Researcher: Which surface of bacterial ferrous iron transport protein A does this antibody Fv cover?

The target sequence is MDRISIIDLKKGEQAVIVSHHGGRVFERRMSSLGLRPNAVIKKISSQLFRGPVTVQVGNSQVALGHGMARRIYVERIGNE

The starting Fv is VH: EVQLQESGPSLVKPSQTLSLTCSVTGDDIDFDDLSWIRKFPGNKLEYMGYISYYGSTYYHPSLKSRISITRDTSKNQYYLQLNSVTTEDTATYYCARDRLRYWGQGTSVTVSS VL: DIVLTQSPATLSVTPGDSVSLSCRASQSVEIFLHWYQQKSHESPRLLIKYATVRVSGIPSRFSGSGSGTDFTLSINSVETEDFGMYFCQQSNGAPWTFGGGTKLEIK

Backbone model:
């Protein structure tokens, strides 16, 4: 169960955010949306052909453009 | 594959500064935080702190006044300084990355006069 | 600090036995409880993360369960290479803390 980008997470899967590949400014921005390290997320939707990705974090849904989503790395925690 | 190796003195006198180096090699290391952990005699493990891949640090509150974690990105080396050591700082010191998935071999440090 | 209490301190078994090791947290750590093995003269080896997720390359005889405050590491049919120390570690609250360990030894 190695770290993967949010892009590679399947619809309905839950995961823990482990890193942001964008430096301090990107990390602060993602954290302000609730997408900080140790946040538990669930992938709600994604679009083919590099469309936006929507994830559930806590009681909120956050839509991310492909460029941002690809820089967030997670580890799966199950959907079994 | 990721490899970590600790190095530094095995014996340090009380009141001196303990200085250790962690050398890291391997793929996909550019975005990982580097942590320091120590294991006391009697098998007690203590998480000491980390330095993020962009240079932010976190230190265990009990060590905050004495600890410094730094890095030299050009050498892929990370450094631990622990000031004003006492015999209670005698331990095996480890560096680790990828949220404590990959560990170095550890280096034994004795603090004694 | 969140205290992790591991029990028993020592567990003596014969290869082929199945065992359970306990880790109890002084307050909830949700799923952020991880298990390590450390054999003599080796570094800790991560076995299980997030209470239940086996790390790639870890044999299927290892499994984890629990959430909140009570966690279990199970080893089905202990092999001779499994003897050593086992630690739990929490990453829910700073500072991150480890349990005192359980020694798994041959009977």
């Amino acid at each position: 169960m190695d770290r993967i980008s949010i892009i590679d997470l399947k619809k309905g899967e839950q995961a823990v955010i482990v890193s942001h590949h964008g430096g301090r400014v990107f990390e602060r921005r993602m954290s302000s949306l609730g997408l900080r390290p140790n946040a538990v997320i669930k992938k709600i939707s994604s679009q083919l052909f590099r469309g936006p990705v929507t994830v559930q974090v806590g009681n909120s849904q956050v839509a991310l453009g492909h460029g941002m989503a690809r820089r967030i790395y997670v580890e799966r925690i199950g959907n079994e | 594959e990721v490899q970590l190796q600790e190095s530094g003195p095995s014996l340090v006198k009380p009141s001196q500064t303990l200085s250790l180096t962690c050398s890291v090699t391997g793929d996909d290391i550019d975005f990982d935080d580097l942590s320091w952990i120590r294991k006391f005699p009697g098998n007690k493990l203590e998480y000491m702190g980390y330095i993020s891949y962009y240079g932010s640090t976190y230190y265990h509150p009990s060590l905050k006044s004495r600890i410094s974690i730094t890095r030299d990105t050009s050498k892929n080396q990370y450094y631990l300084q622990l000031n004003s050591v006492t015999t209670e700082d005698t331990a095996t010191y480890y560096c680790a990355r990828d949220r404590l998935r990959y560990w170095g071999q550890g280096t034994s440090v004795t603090v004694s006069s | 600090d969140i205290v992790l209490t591991q029990s028993p301190a020592t567990l003596s078994v014969t290869p082929g036995d199945s065992v359970s090791l306990s880790c109890r947290a002084s307050q909830s750590v949700e799923i952020f409880l991880h298990w390590y093995q450390q054999k003599s003269h080796e570094s800790p080896r991560l076995l299980i993360k997030y209470a239940t997720v086996r790390v790639s390359g870890i044999p299927s005889r290892f499994s984890g369960s629990g959430s909140g405050t009570d966690f279990t590491l199970s080893i089905n049919s202990v092999e001779t290479e499994d003897f050593g120390m086992y630690f739990c570690q929490q990453s829910n609250g700073a500072p991150w803390t480890f349990g005192g360990g359980t020694k798994l030894e041959i009977k």

Modeller: It covers the charged N-terminus, a strand surface bearing V16, V18, N38, E75 and I77, and the stretch from H20 through a loop to helical R24 and E27. Structures and binding effects here are all computed predictions, not measurements. Numbering is sequential along each chain, with no antibody scheme. Binder residues are marked heavy-chain or light-chain, and the rest are the target's.

Researcher: What would you expect from heavy-chain R99→G with light-chain S91→N?

Modeller: Expect much weaker binding, so the starting design remains the incumbent, the best so far. Heavy-chain R99, in CDR-H3, lies against V18 and hydrogen-bonds to N38, which also bonds to the backbone of light-chain S91 in CDR-L3. Glycine has no side chain to replace the arginine's, a plausible cause, but the variant has no reliable pose.

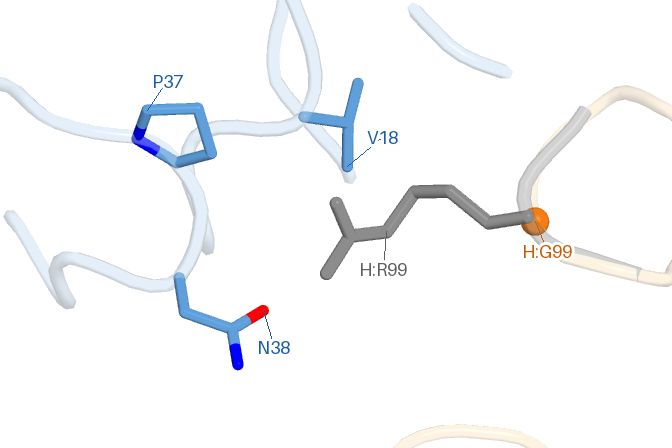
Heavy-chain R99→G overlaid on the incumbent's pose near V18, P37 and N38, with the old side chain gray, the new orange and target residues blue. Throughout, dashed lines are the polar contacts of just the one model drawn; some don't hold up in repeat predictions, and the text doesn't count them.

Researcher: Is heavy-chain Y53→L with light-chain S56→Y neutral for binding?

Modeller: No, it's predicted to be detrimental. Heavy-chain Y53, in CDR-H2, rests on G23 and hydrogen-bonds to the backbone of H20, G22 and G23. Leucine only grazes H20 and H21, and heavy-chain Y54 loses its bond to E27. Light-chain position 56 stays peripheral, though either substitution could contribute.

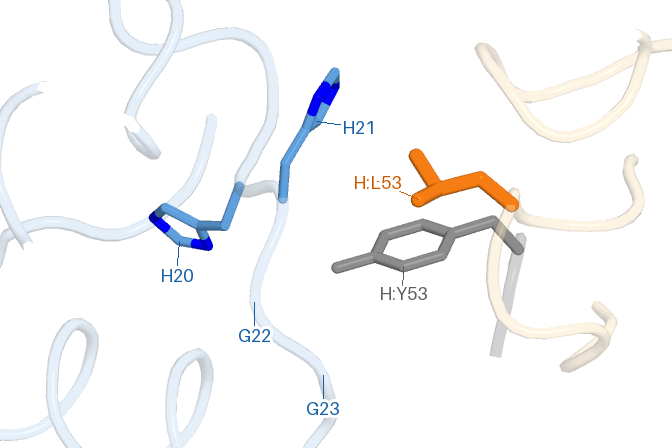
Heavy-chain Y53→L beside H20, H21, G22 and G23.

Researcher: How's binding affected by heavy-chain R99→G with light-chain V53→L?

Modeller: Very negatively, in the prediction. Light-chain V53, in CDR-L2, sits against M1 and I77, and the pose is too uncertain to say whether leucine fits. A second large loss involving heavy-chain R99→G casts suspicion on removing the arginine.

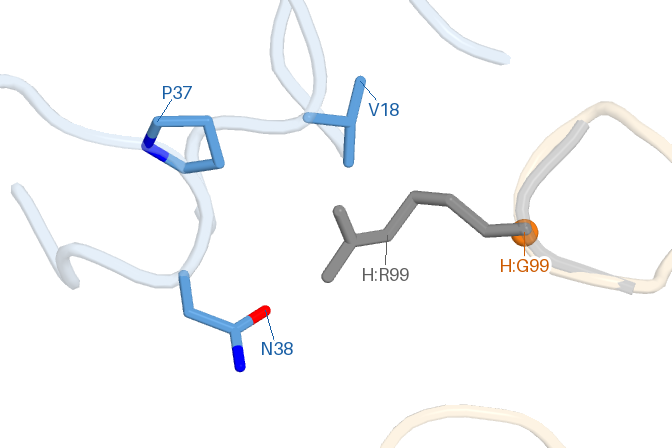
Heavy-chain R99→G overlaid on the incumbent's pose near V18, P37 and N38.

Researcher: With heavy-chain R99→K and light-chain Y50→S, would the binder hold on more firmly?

Modeller: No, far less firmly as modelled, with no dependable pose. Lysine keeps the charge but lacks arginine's broad hydrogen-bonding group. Light-chain Y50, in CDR-L2, covers V16, E75 and I77 and hydrogen-bonds to E75; serine is probably too short for that job.

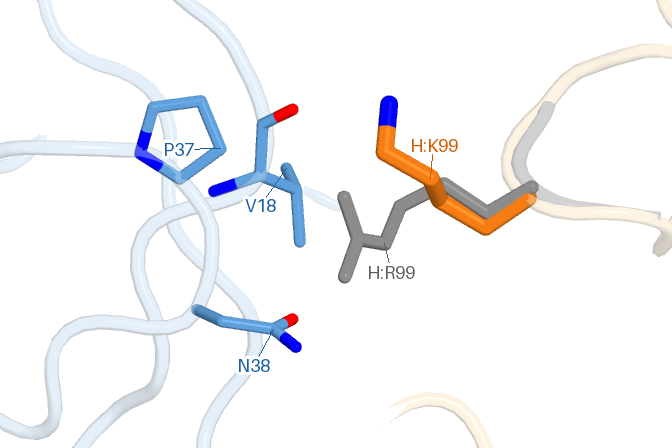
Heavy-chain R99→K overlaid on the incumbent's pose near V18, P37 and N38.

Researcher: Do heavy-chain Y54→T and R99→S make the binder stick better?

Modeller: No, predicted binding is much worse. Heavy-chain Y54, in CDR-H2, lies across G23, R24 and E27 and hydrogen-bonds to E27. The new contacts are uncertain, but these small residues presumably lack the reach to cover the helix and V18.

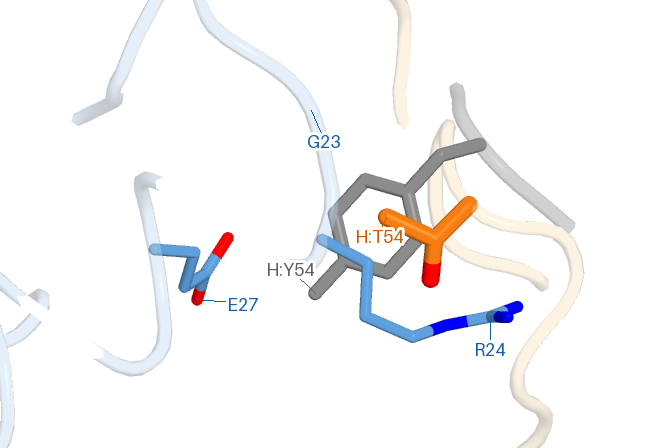
Heavy-chain Y54→T overlaid on the incumbent's pose near G23, R24 and E27.

Researcher: What should I expect from heavy-chain Y54→F with light-chain F32→Y?

Modeller: Expect far weaker binding. The heavy chain gives up the hydroxyl available to E27, while light-chain F32, in CDR-L1, gains one where it presses against V16 and N38. A lost bond or crowding could be responsible, but there is no trustworthy pose to distinguish them.

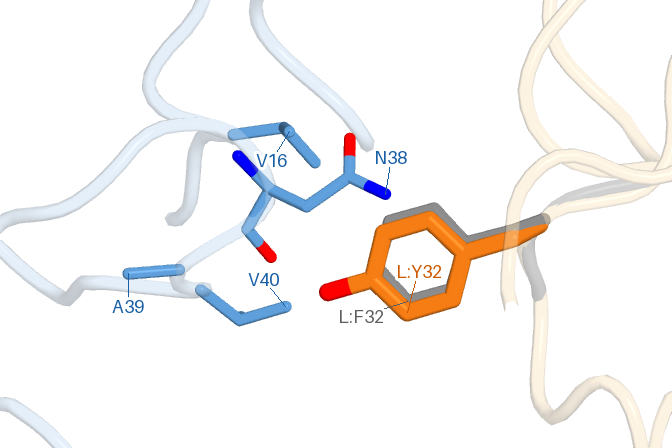
Light-chain F32→Y overlaid on the incumbent's pose near V16, N38, A39 and V40.

Researcher: Is heavy-chain D98→Y with light-chain T52→K a neutral change?

Modeller: No, it's predicted to be beneficial, and both carry forward in the new incumbent. Heavy-chain D98, in CDR-H3, forms a salt bridge with R3 but sits near the like-charged E75. Tyrosine instead leans on M1. Relieving that repulsion may outweigh losing both this bridge and the one from heavy-chain R101 to D2. Light-chain position 52 makes no lasting contact before or after, though its effect isn't isolated.

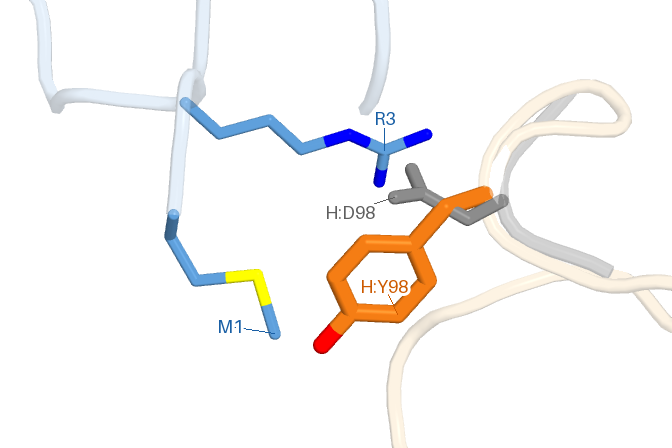
Heavy-chain D98→Y beside M1 and R3.

Researcher: How do heavy-chain Y53→S and Y98→L affect binding?

Modeller: They don't much, as computed, so the incumbent stays. Serine lets go of the target's loop, leucine lies against R3 instead of M1, and the incumbent's hydrogen bond from heavy-chain S56 to R24 disappears. The contacts don't explain why this costs so little.

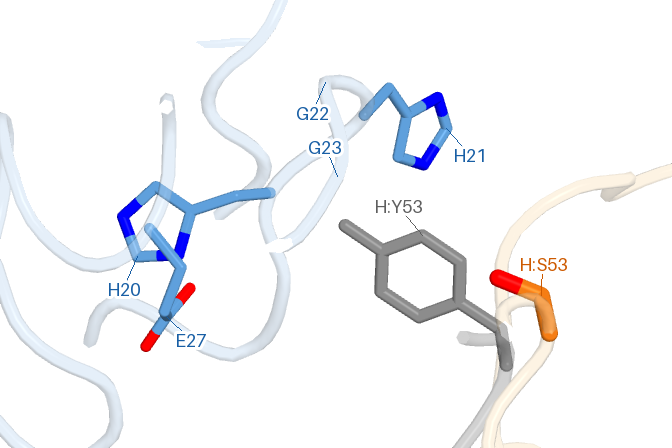
Heavy-chain Y53→S near H20 through G23 and E27.

Researcher: Would heavy-chain F31→L with light-chain V55→A give a firmer hold?

Modeller: No, the predicted hold is about the same, and neither is kept. Heavy-chain position 31, in CDR-H1, trades ring packing against H21 for a backbone hydrogen bond to it. Light-chain A55 now brushes D2, and the light-chain S56 backbone bonds to D2, while heavy-chain S56 loses R24. These exchanges may cancel.

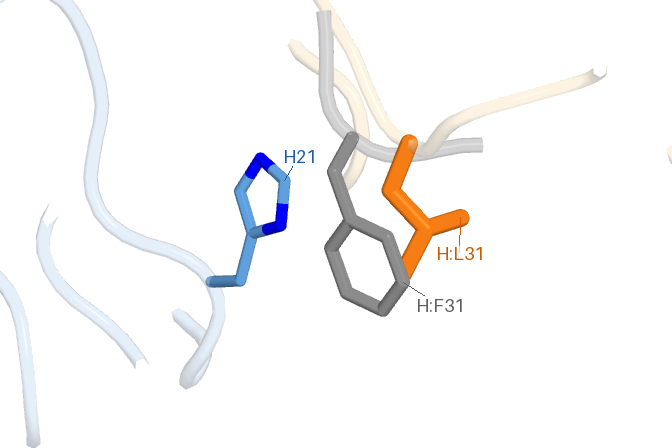
Heavy-chain F31→L beside H21.

Researcher: Does heavy-chain Y53→D with light-chain F32→I improve binding?

Modeller: No, modelled binding is far worse. Aspartate loses the loop contacts, while isoleucine still meets V16 and N38. New contacts elsewhere with M1, V18 and V40 don't compensate. Since serine sheds the same loop contacts with little net effect, I suspect the negative charge near E27, the loss of the light-chain ring, or both.

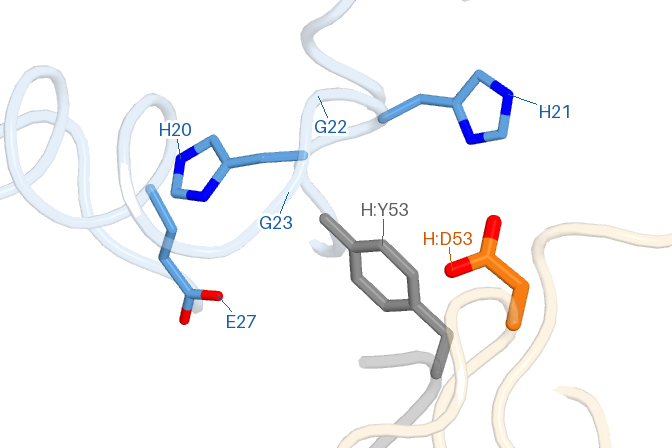
Heavy-chain Y53→D near H20 through G23 and E27.

Researcher: What would you expect with heavy-chain Y53→T and light-chain S91→T?

Modeller: Expect roughly unchanged binding, leaving the incumbent in place. Heavy-chain T53 has no stable contact and heavy-chain S56 loses R24, but the heavy-chain F31 backbone gains a bond to H21, perhaps offsetting that. Light-chain T91 keeps the bond to N38, which comes from its backbone.

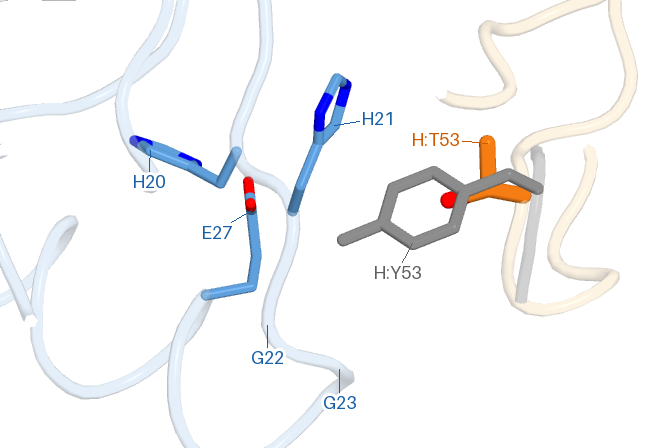
Heavy-chain Y53→T near H20 through G23 and E27.

Researcher: Are heavy-chain D32→G and light-chain Y50→R neutral together?

Modeller: No, they're predicted to be strongly detrimental. Glycine removes the CDR-H1 carboxylate that pairs with R3. Arginine could in principle pair with E75, but may replace the ring over V16 and I77 poorly. Without a credible pose, both explanations remain inferences.

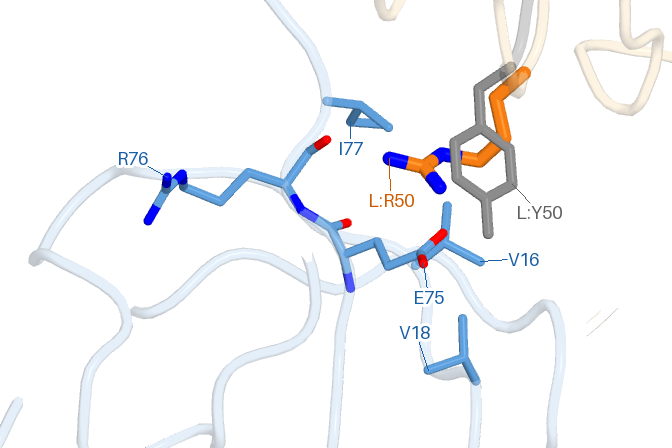
Light-chain Y50→R overlaid on the incumbent's pose near V16, V18, E75 and I77.

Researcher: How's binding affected by heavy-chain I29→D with light-chain S91→N?

Modeller: Positively, by prediction, and this design becomes the incumbent. Heavy-chain I29, in CDR-H1, has no persistent contact, whereas aspartate hydrogen-bonds to H21, a plausible source of the gain. Light-chain N91 preserves the backbone bond to N38, while heavy-chain S56 loses R24. The same asparagine appears in the first design, which further implicates heavy-chain R99→G in that loss.

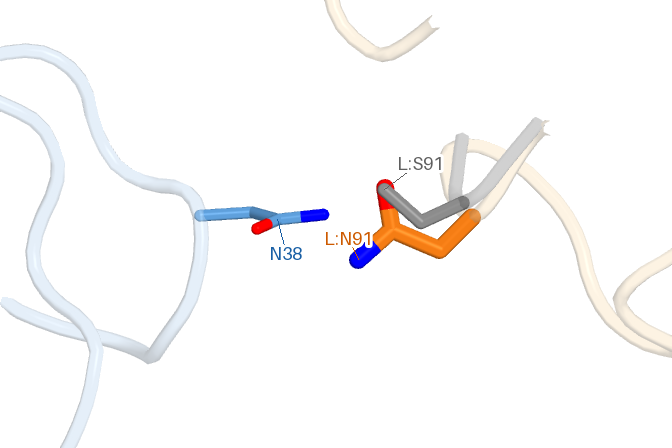
Light-chain S91→N beside N38.

Researcher: With heavy-chain Y54→H and R99→V, would the grip be firmer?

Modeller: No, the computed grip is far weaker. Histidine retains contact with G23 and R24 and the bond to E27. Valine, however, abandons V18 and N38 and merely skims R3, while heavy-chain Y53 loses its hold on G23. The missing arginine again seems the likelier cause.

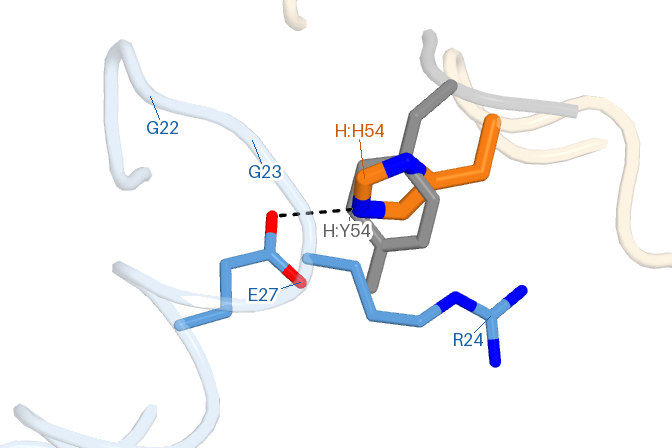
Heavy-chain Y54→H beside G22, G23, R24 and E27.

Researcher: Do heavy-chain S52→K and Y98→N make it stick better?

Modeller: Yes, predicted binding improves, and both are kept. Heavy-chain S52, in CDR-H2, has no consistent partner, but the longer, positive lysine forms a salt bridge with E27. Asparagine exchanges packing against M1 for a hydrogen bond to R3, without restoring a negative charge near E75. These gains apparently outweigh losing the heavy-chain D29 bond to H21 and light-chain K49 packing against D2.

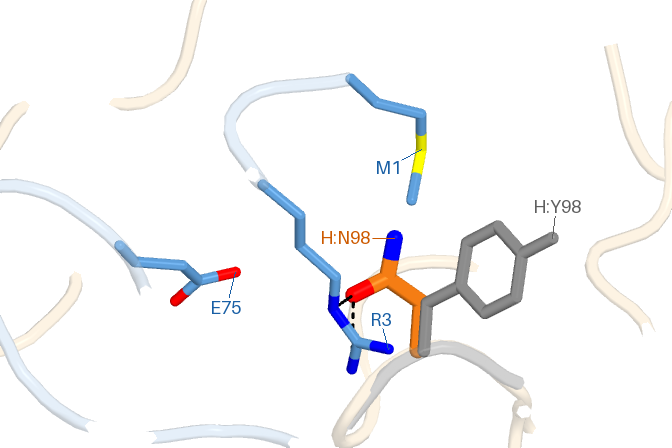
Heavy-chain Y98→N near M1, R3 and E75.

Researcher: Which design is best overall?

Modeller: That last one, with a confidently modelled interface and far better predicted binding than the start. It carries heavy-chain I29→D, S52→K and D98→N, plus light-chain T52→K and S91→N.

Its sequence is VH: EVQLQESGPSLVKPSQTLSLTCSVTGDDDDFDDLSWIRKFPGNKLEYMGYIKYYGSTYYHPSLKSRISITRDTSKNQYYLQLNSVTTEDTATYYCARNRLRYWGQGTSVTVSS VL: DIVLTQSPATLSVTPGDSVSLSCRASQSVEIFLHWYQQKSHESPRLLIKYAKVRVSGIPSRFSGSGSGTDFTLSINSVETEDFGMYFCQQNNGAPWTFGGGTKLEIK

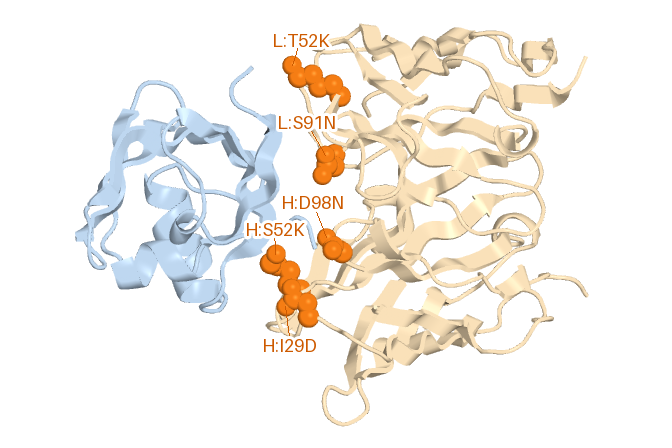
The whole final complex, with the target pale blue, the binder pale orange and side chains that differ from the start as orange spheres.

Researcher: What does this target want from a binder?

Modeller: The predictions favor large side chains over the strands: heavy-chain R99 on V18 and N38, light-chain F32 on V16 and N38, and light-chain Y50 on V16, E75 and I77. Around them, they favor complementary charges and hydrogen bonds. In the final design, heavy-chain D29, D32 and N98 engage R3, heavy-chain K52 and Y54 engage E27, heavy-chain R101 pairs with D2, and light-chain K49 pairs with D2 and E75.

Heavy-chain position 98 seems to prefer an uncharged residue. Light-chain position 91 accepts serine, threonine or asparagine, and heavy-chain position 53 tolerates serine or threonine, though designs with leucine or aspartate there fare worse. Because substitutions come in pairs, each assignment is an inference. The predictions argue against replacing light-chain F32, light-chain Y50 or heavy-chain Y54, and most consistently against replacing heavy-chain R99.